Client: The target is a bacterial DUF1330 domain-containing protein: MAVYLIADVKVTDDAWISDYATNVHDIVHNHGGKYLSRSGNITTIEGEELGTTLLALLEFPSAEAVQAFVNDPAYAKYRQARQAGSISRFHIIDDTDAAGTIPYLPKG

The starting binder is a nanobody: QVQLVESGGGLVQAGGSLRLSCAASGSDVSKYLIGWYRQAPGKERELVAAIYRDGSTNYADSVKGRFTISRDNAKNTVYLQMNSLKPEDTAVYYCNFMEVSDPRNILNAEHYWGKGTPVTVSS

Modelled complex:
Amino acid sequence: MAVYLIADVKVTDDAWISDYATNVHDIVHNHGGKYLSRSGNITTIEGEELGTTLLALLEFPSAEAVQAFVNDPAYAKYRQARQAGSISRFHIIDDTDAAGTIPYLPKG
Amino acid sequence: QVQLVESGGGLVQAGGSLRLSCAASGSDVSKYLIGWYRQAPGKERELVAAIYRDGSTNYADSVKGRFTISRDNAKNTVYLQMNSLKPEDTAVYYCNFMEVSDPRNILNAEHYWGKGTPVTVSS
């Protein structure tokens, strides 16, 4: 079972980015998480553009692991700097299928 | 309020073993997401091991295969078994109990910390 953290980050001030990019992935990894992507190479193929700077996709072993990560004291200063220098939207989804028709996913 | 008392730290030679204990009172250990953290001089506190409410575990890469976190609900105690100790494991070790009161706001967590137990691994 896995959960995915979807991070949509629109940068408003870039002073925090280097420190965050260098250090946060190790904290994620200590909580069993990993980055699947952290990219500004966003191509809109249908619909309106997102109007954001960067999308990150992370995988964690559980929602509790995400809770532990976002509340880790070592992360606090990086989280605060990101929040001050961006418009961020973070969401968690699980690995289920709402329709229950995909054979390799449980119904959600 | 949960109160936490760590024990089991001390001086050990490289290659040795220690077992840290975190005895909890005032609340059941089963309610919490529990971690062991360590802080070496001049470094930031870092997660070493976690045990989640469902009993699953996670470890920092630097300790995988050497350290084991466990929980004994009957004794209301959490343990960290540390084997094959290295000088770089030298730190103060803290147990942490974390609770999220509102599942819709995971950024509103409460942390409870022990006072720490120092571990020194001599070469």

Consultant: All the structures and binding outcomes we discuss are computed, not measured.

Client: Numbering sequentially along each chain, the first trial is L107V, in the binder's CDR3. What happens?

Consultant: Leu107 rests against the target's Val70 and Arg79. The change is predicted to be harmful. Valine keeps Val70 but loses Arg79, probably because it is too short to span both.

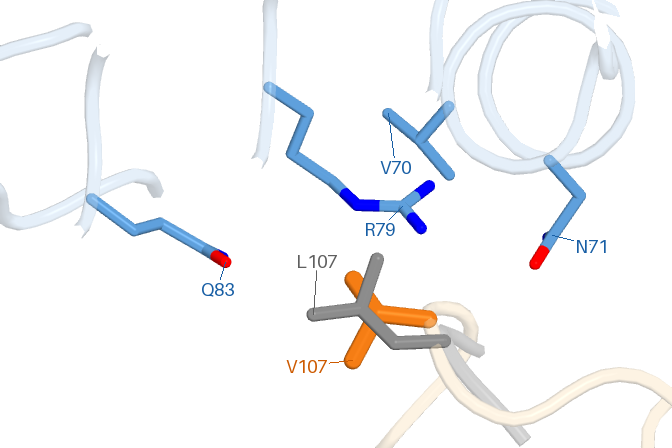
L107V near target Val70 and Arg79, with the old side chain gray, the new one orange and target residues blue. Only one of the repeated predictions is pictured each time, with dashes for its possible hydrogen bonds; the text goes by what most predictions agree on, which may be fewer bonds.

Client: What about I106E, next door?

Consultant: Ile106 lies against target Gln67 and Val70, with a backbone hydrogen bond to Asn71. This variant is predicted to bind far worse. No reliable pose emerges, but burying a charge beside nonpolar Val70 would plausibly be costly.

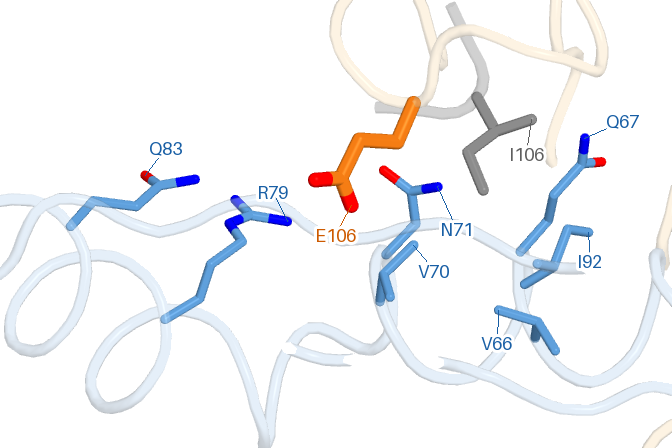
I106E with target Gln67, Val70 and Asn71.

Client: And V100L, also in CDR3?

Consultant: Val100 only grazes target Gln67. Predicted binding is worse. Leucine reaches target Glu64, and binder Tyr37 meets target Pro73, so the added contacts leave the decline unexplained.

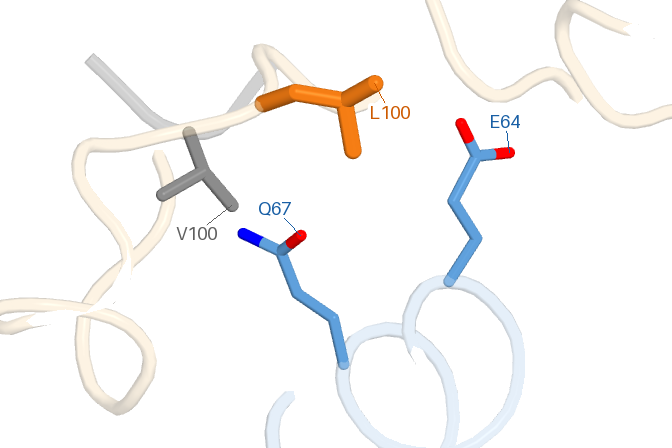
V100L beside target Glu64 and Gln67.

Client: How does L33I, in CDR1, fare?

Consultant: Leu33 touches target Glu64 and Ala68. The change is predicted to be helpful and enters the parent sequence, on which further changes are made. Isoleucine retains only the Glu64 contact. Its branching near the backbone may fit better, though the contacts do not show why.

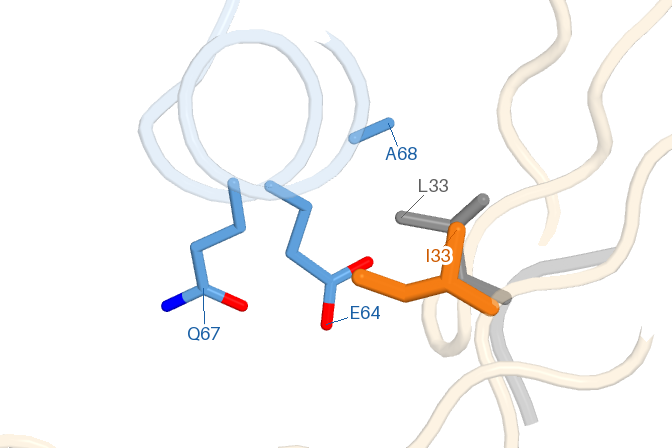
L33I with target Glu64, Gln67 and Ala68.

Client: What does R53L do in CDR2?

Consultant: Arg53 lies against target Glu64, forming a salt bridge and a backbone hydrogen bond. The variant is predicted to bind far worse. Leucine preserves the packing and backbone bond, which points to the lost charge pairing as the cause.

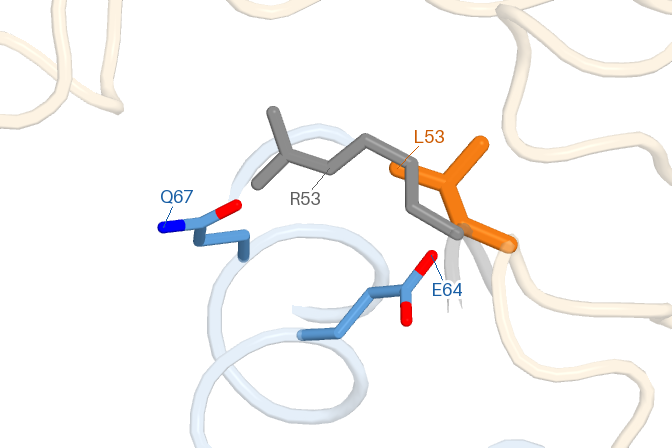
R53L beside target Glu64 and Gln67.

Client: Suppose Y59E and L107Y come together?

Consultant: Tyr59, in CDR2, brushes target Asn30, while Leu107 touches just Val70 in this parent sequence. The pair is predicted to be helpful, and both are carried forward. Glu59 makes no lasting contact, Tyr107 spans target Val70 and Arg79, and binder Ala60 settles against Asn30. An aromatic ring suits both a valine and arginine's long side chain, but neither change is tested alone, so the credit cannot be assigned.

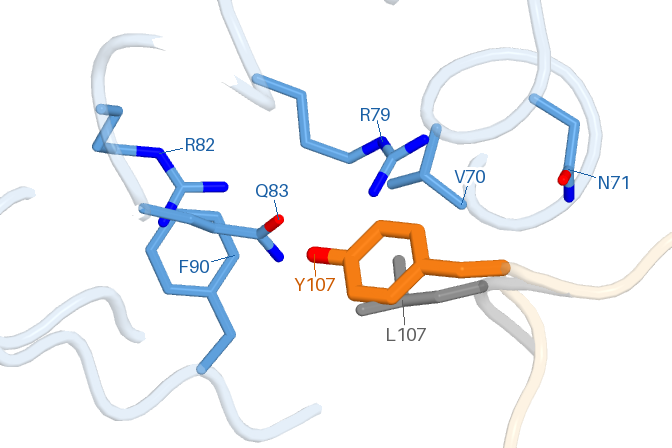
L107Y among target Val70, Arg79, Arg82 and Phe90.

Client: Back in CDR1, what about I33T?

Consultant: Ile33 sits against target Glu64. Threonine is predicted to be harmful. It hydrogen-bonds to Glu64, but binder Asp54 now lies near that same negative charge. The bond may not repay the repulsion and the loss of nonpolar surface.

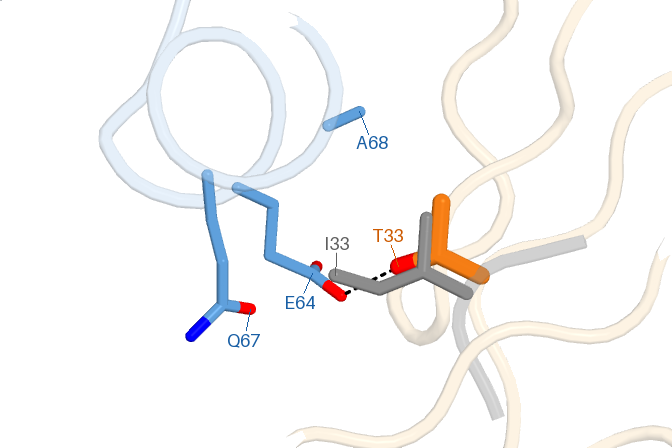
I33T near target Glu64, Gln67 and Ala68.

Client: And I106Y?

Consultant: Ile106 still contacts target Gln67 and Val70, with its backbone bond to Asn71. The change is predicted to be harmless but no gain, so isoleucine stays. Tyrosine keeps all three and adds target Val66 and Ile92. There seems to be room for a ring, with little reward for filling it.

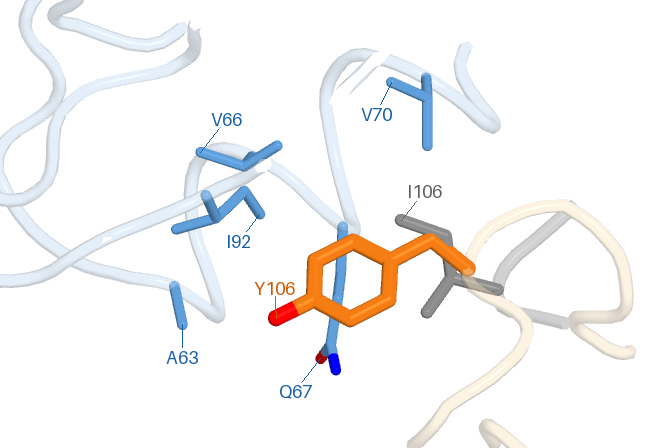
I106Y among target Val66, Gln67, Val70 and Ile92.

Client: What comes of Y52W, in CDR2?

Consultant: Tyr52 leans on target Glu64 and Ala65. With tryptophan, the nanobody is predicted to bind worse. Both contacts survive and target His31 joins them, so lost contact is no explanation. Perhaps the larger ring fits awkwardly.

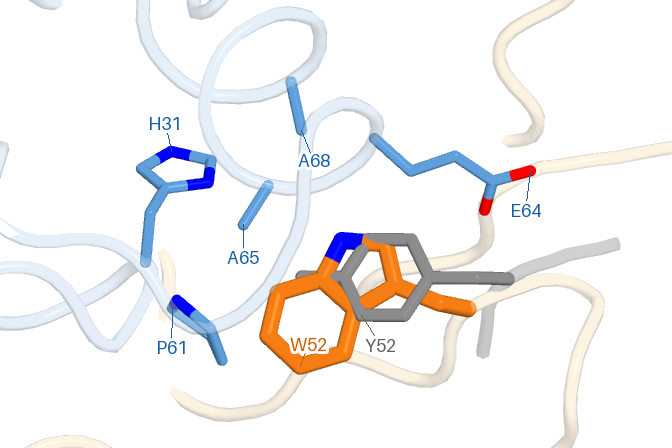
Y52W with target His31, Glu64 and Ala65.

Client: How about I33K?

Consultant: Ile33's partner is again target Glu64. The change is predicted to be very harmful. Lysine touches Glu64 and Ala68 without forming a salt bridge, and binder Met98 loses target Asn71. Its charge may be partly buried without compensation, even with an acid nearby.

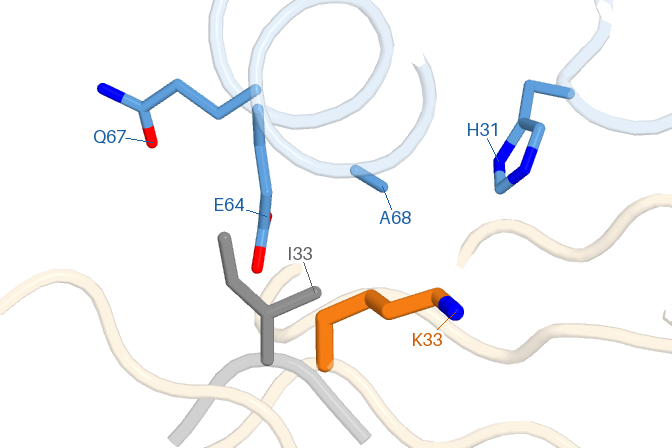
I33K near target Glu64 and Ala68.

Client: What if I33T is combined with Y107R?

Consultant: Ile33 meets target Glu64, and Tyr107 covers Val70 and Arg79. Predicted binding is far worse. Thr33 merely skims target Glu64 and Ala68, while Arg107 only brushes Asn71 and Gln83. Since I33T alone costs less, arginine probably adds harm, perhaps through lost packing and repulsion from target Arg79.

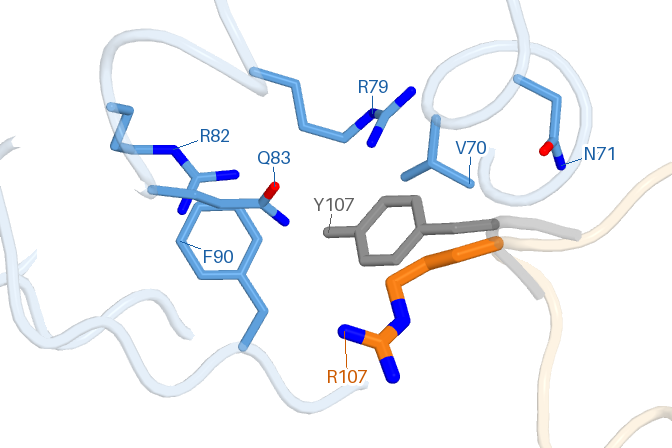
Y107R among target Val70, Asn71, Arg79 and Gln83.

Client: And N58H with H111L?

Consultant: Asn58, in CDR2, hydrogen-bonds to the backbone of target Asn30. His111, in CDR3, touches target Asn71 and bonds to its backbone. Together the changes are predicted to be harmless, leaving the parent sequence as it is. His58 bonds to the backbones of target Asn30 and Gly32 and lies against Asn30 and His31, while Leu111 hardly reaches Asn71. A gain may cancel a loss, or neither may matter much.

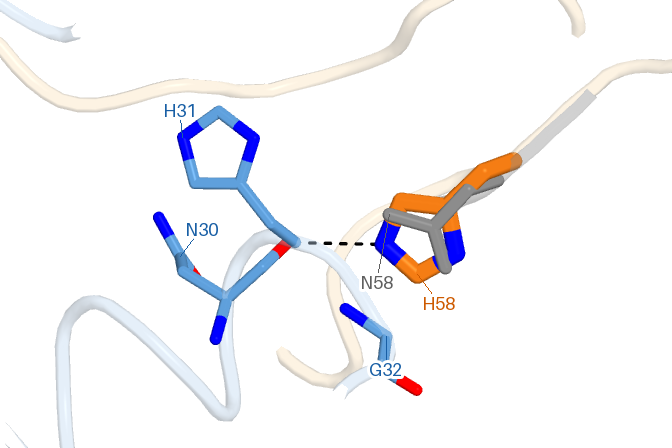
N58H beside target Asn30, His31 and Gly32.

Client: What does I106P do?

Consultant: Ile106 has its contacts with target Gln67 and Val70 and its backbone bond to Asn71. The variant is predicted to bind about as well, and is not adopted. Proline keeps only the backbone bond. Its rigidity may offset the lost packing, or that packing may contribute little.

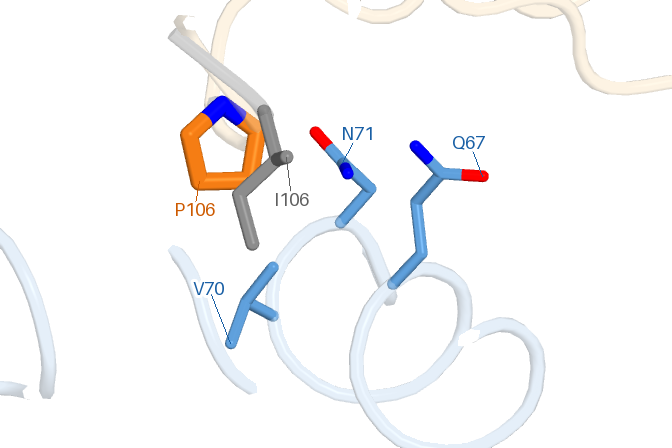
I106P with target Gln67, Val70 and Asn71.

Client: How does H111D turn out?

Consultant: His111 rests on target Asn71 and bonds to its backbone. Aspartate is predicted to be helpful, and it joins the parent sequence. Asp111 itself has no stable target contact. Elsewhere, binder Ile33 gains target Gln67, and binder Asp61 and Glu99 gain backbone hydrogen bonds to target Asn30 and Gln67, respectively. Binder Met98 loses target Ala68, and binder Ala109 loses Asn71. The benefit may be indirect, with the interface settling differently.

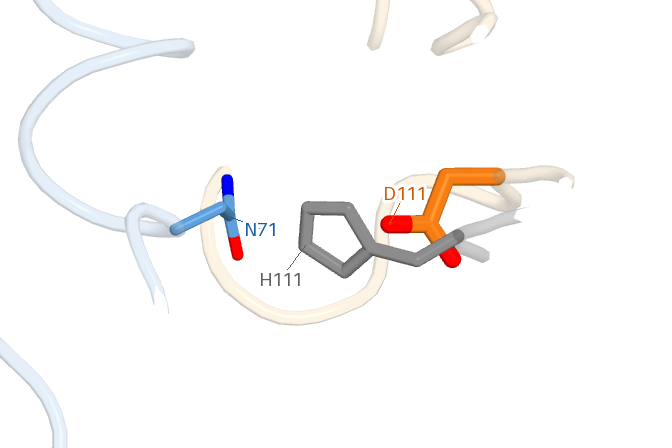
H111D beside target Asn71.

Client: What about I33V together with I106S?

Consultant: Ile33 now touches target Glu64 and Gln67, and Ile106 touches Val66, Gln67 and Val70 while bonding to Asn71. The combination is predicted to be very harmful. Val33 keeps only Glu64, and Ser106 only the backbone bond. The pose shifts, and binder Asn58 and Asp61 lose contacts along target His29 to His31. Shrinking two nonpolar side chains may unseat the binder, though their separate effects are unknown.

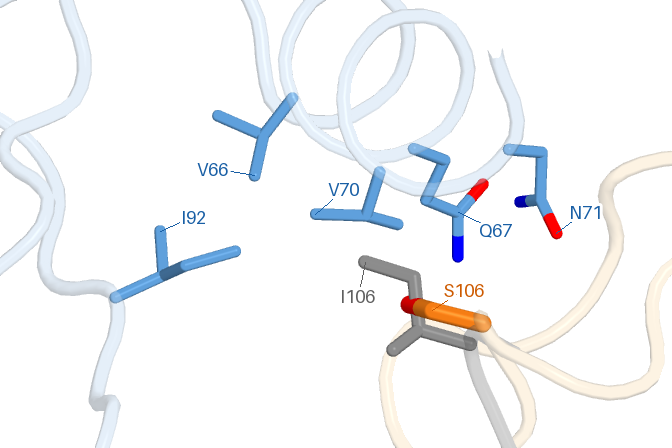
I106S near target Val66, Gln67, Val70 and Asn71.

Client: And I106V with A109L?

Consultant: Ile106 has those same partners, while Ala109, also in CDR3, grazes target Gln67 and Asn71. This pair is predicted to bind worse. Val106 holds Val70 and the backbone bond but gives up Val66 and Gln67, and Leu109 takes up contact with Gln67. Since proline is tolerated at 106 in an earlier parent sequence, lost packing may not be the whole story, and leucine's bulk could contribute.

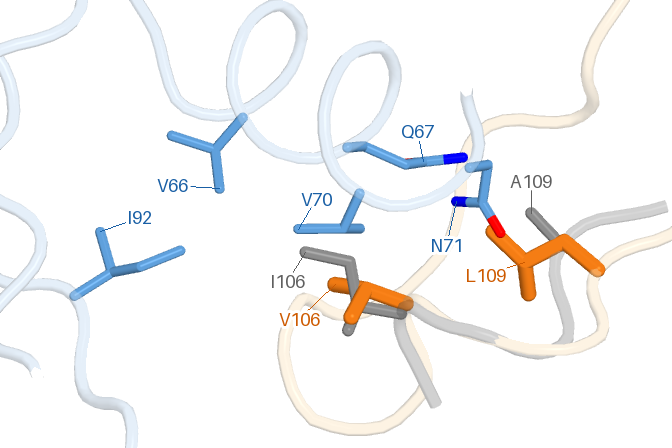
I106V and A109L with target Val66, Gln67, Val70 and Asn71.

Client: What happens with Y52R?

Consultant: Tyr52 lies across target Glu64 and Ala65. The prediction is much worse binding. There is no trustworthy pose to read contacts from, but a flexible, charged chain may be a poor substitute for a flat ring against this helix.

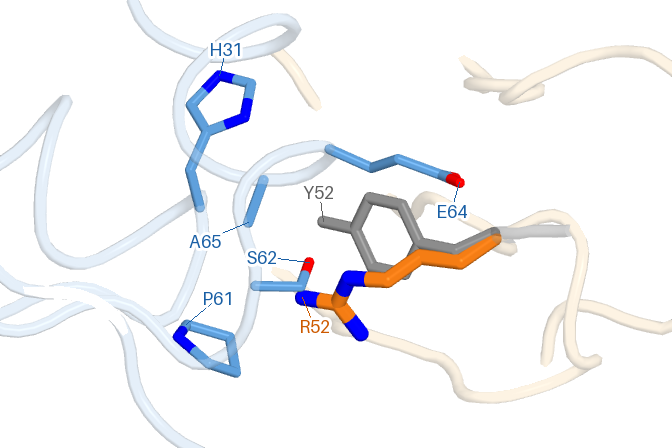
Y52R, laid onto the earlier design's pose, near target Glu64 and Ala65.

Client: Which design comes out best overall?

Consultant: The one carrying L33I, Y59E, L107Y and H111D. It is predicted to bind far better than the start, with a confidently modelled interface.

Its sequence is: QVQLVESGGGLVQAGGSLRLSCAASGSDVSKYIIGWYRQAPGKERELVAAIYRDGSTNEADSVKGRFTISRDNAKNTVYLQMNSLKPEDTAVYYCNFMEVSDPRNIYNAEDYWGKGTPVTVSS

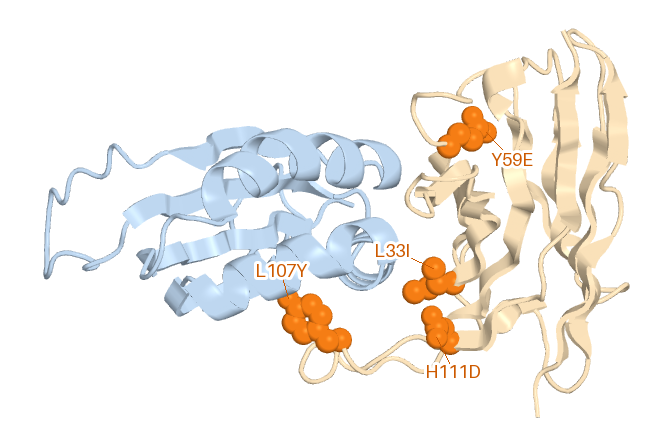
The whole final complex, with the target pale blue, the binder pale orange and side chains that differ from the start as orange spheres.

Client: So what does this target want from a binder?

Consultant: Around target Glu64, the predictions favor a salt bridge from binder Arg53, flanked by Ile33 and Tyr52. Around target Val70 and Arg79, they favor a large uncharged side chain at binder position 107, with tyrosine in the best design alongside Glu59. Position 106 accepts isoleucine, tyrosine or proline, all keeping the backbone bond to target Asn71, and at 111 aspartate is preferred to histidine. Binder Glu44, Leu47, Asp61 and Trp113 add framework contacts, though no trial tests them.

The predictions argue against positive charge at binder positions 33 and 52, and probably 107, as well as glutamate at 106, threonine at 33, valine at 107 and losing Arg53. They also disfavor the bulkier Trp52 and Leu100: the right shape and charge at each position appear to matter more than additional contact.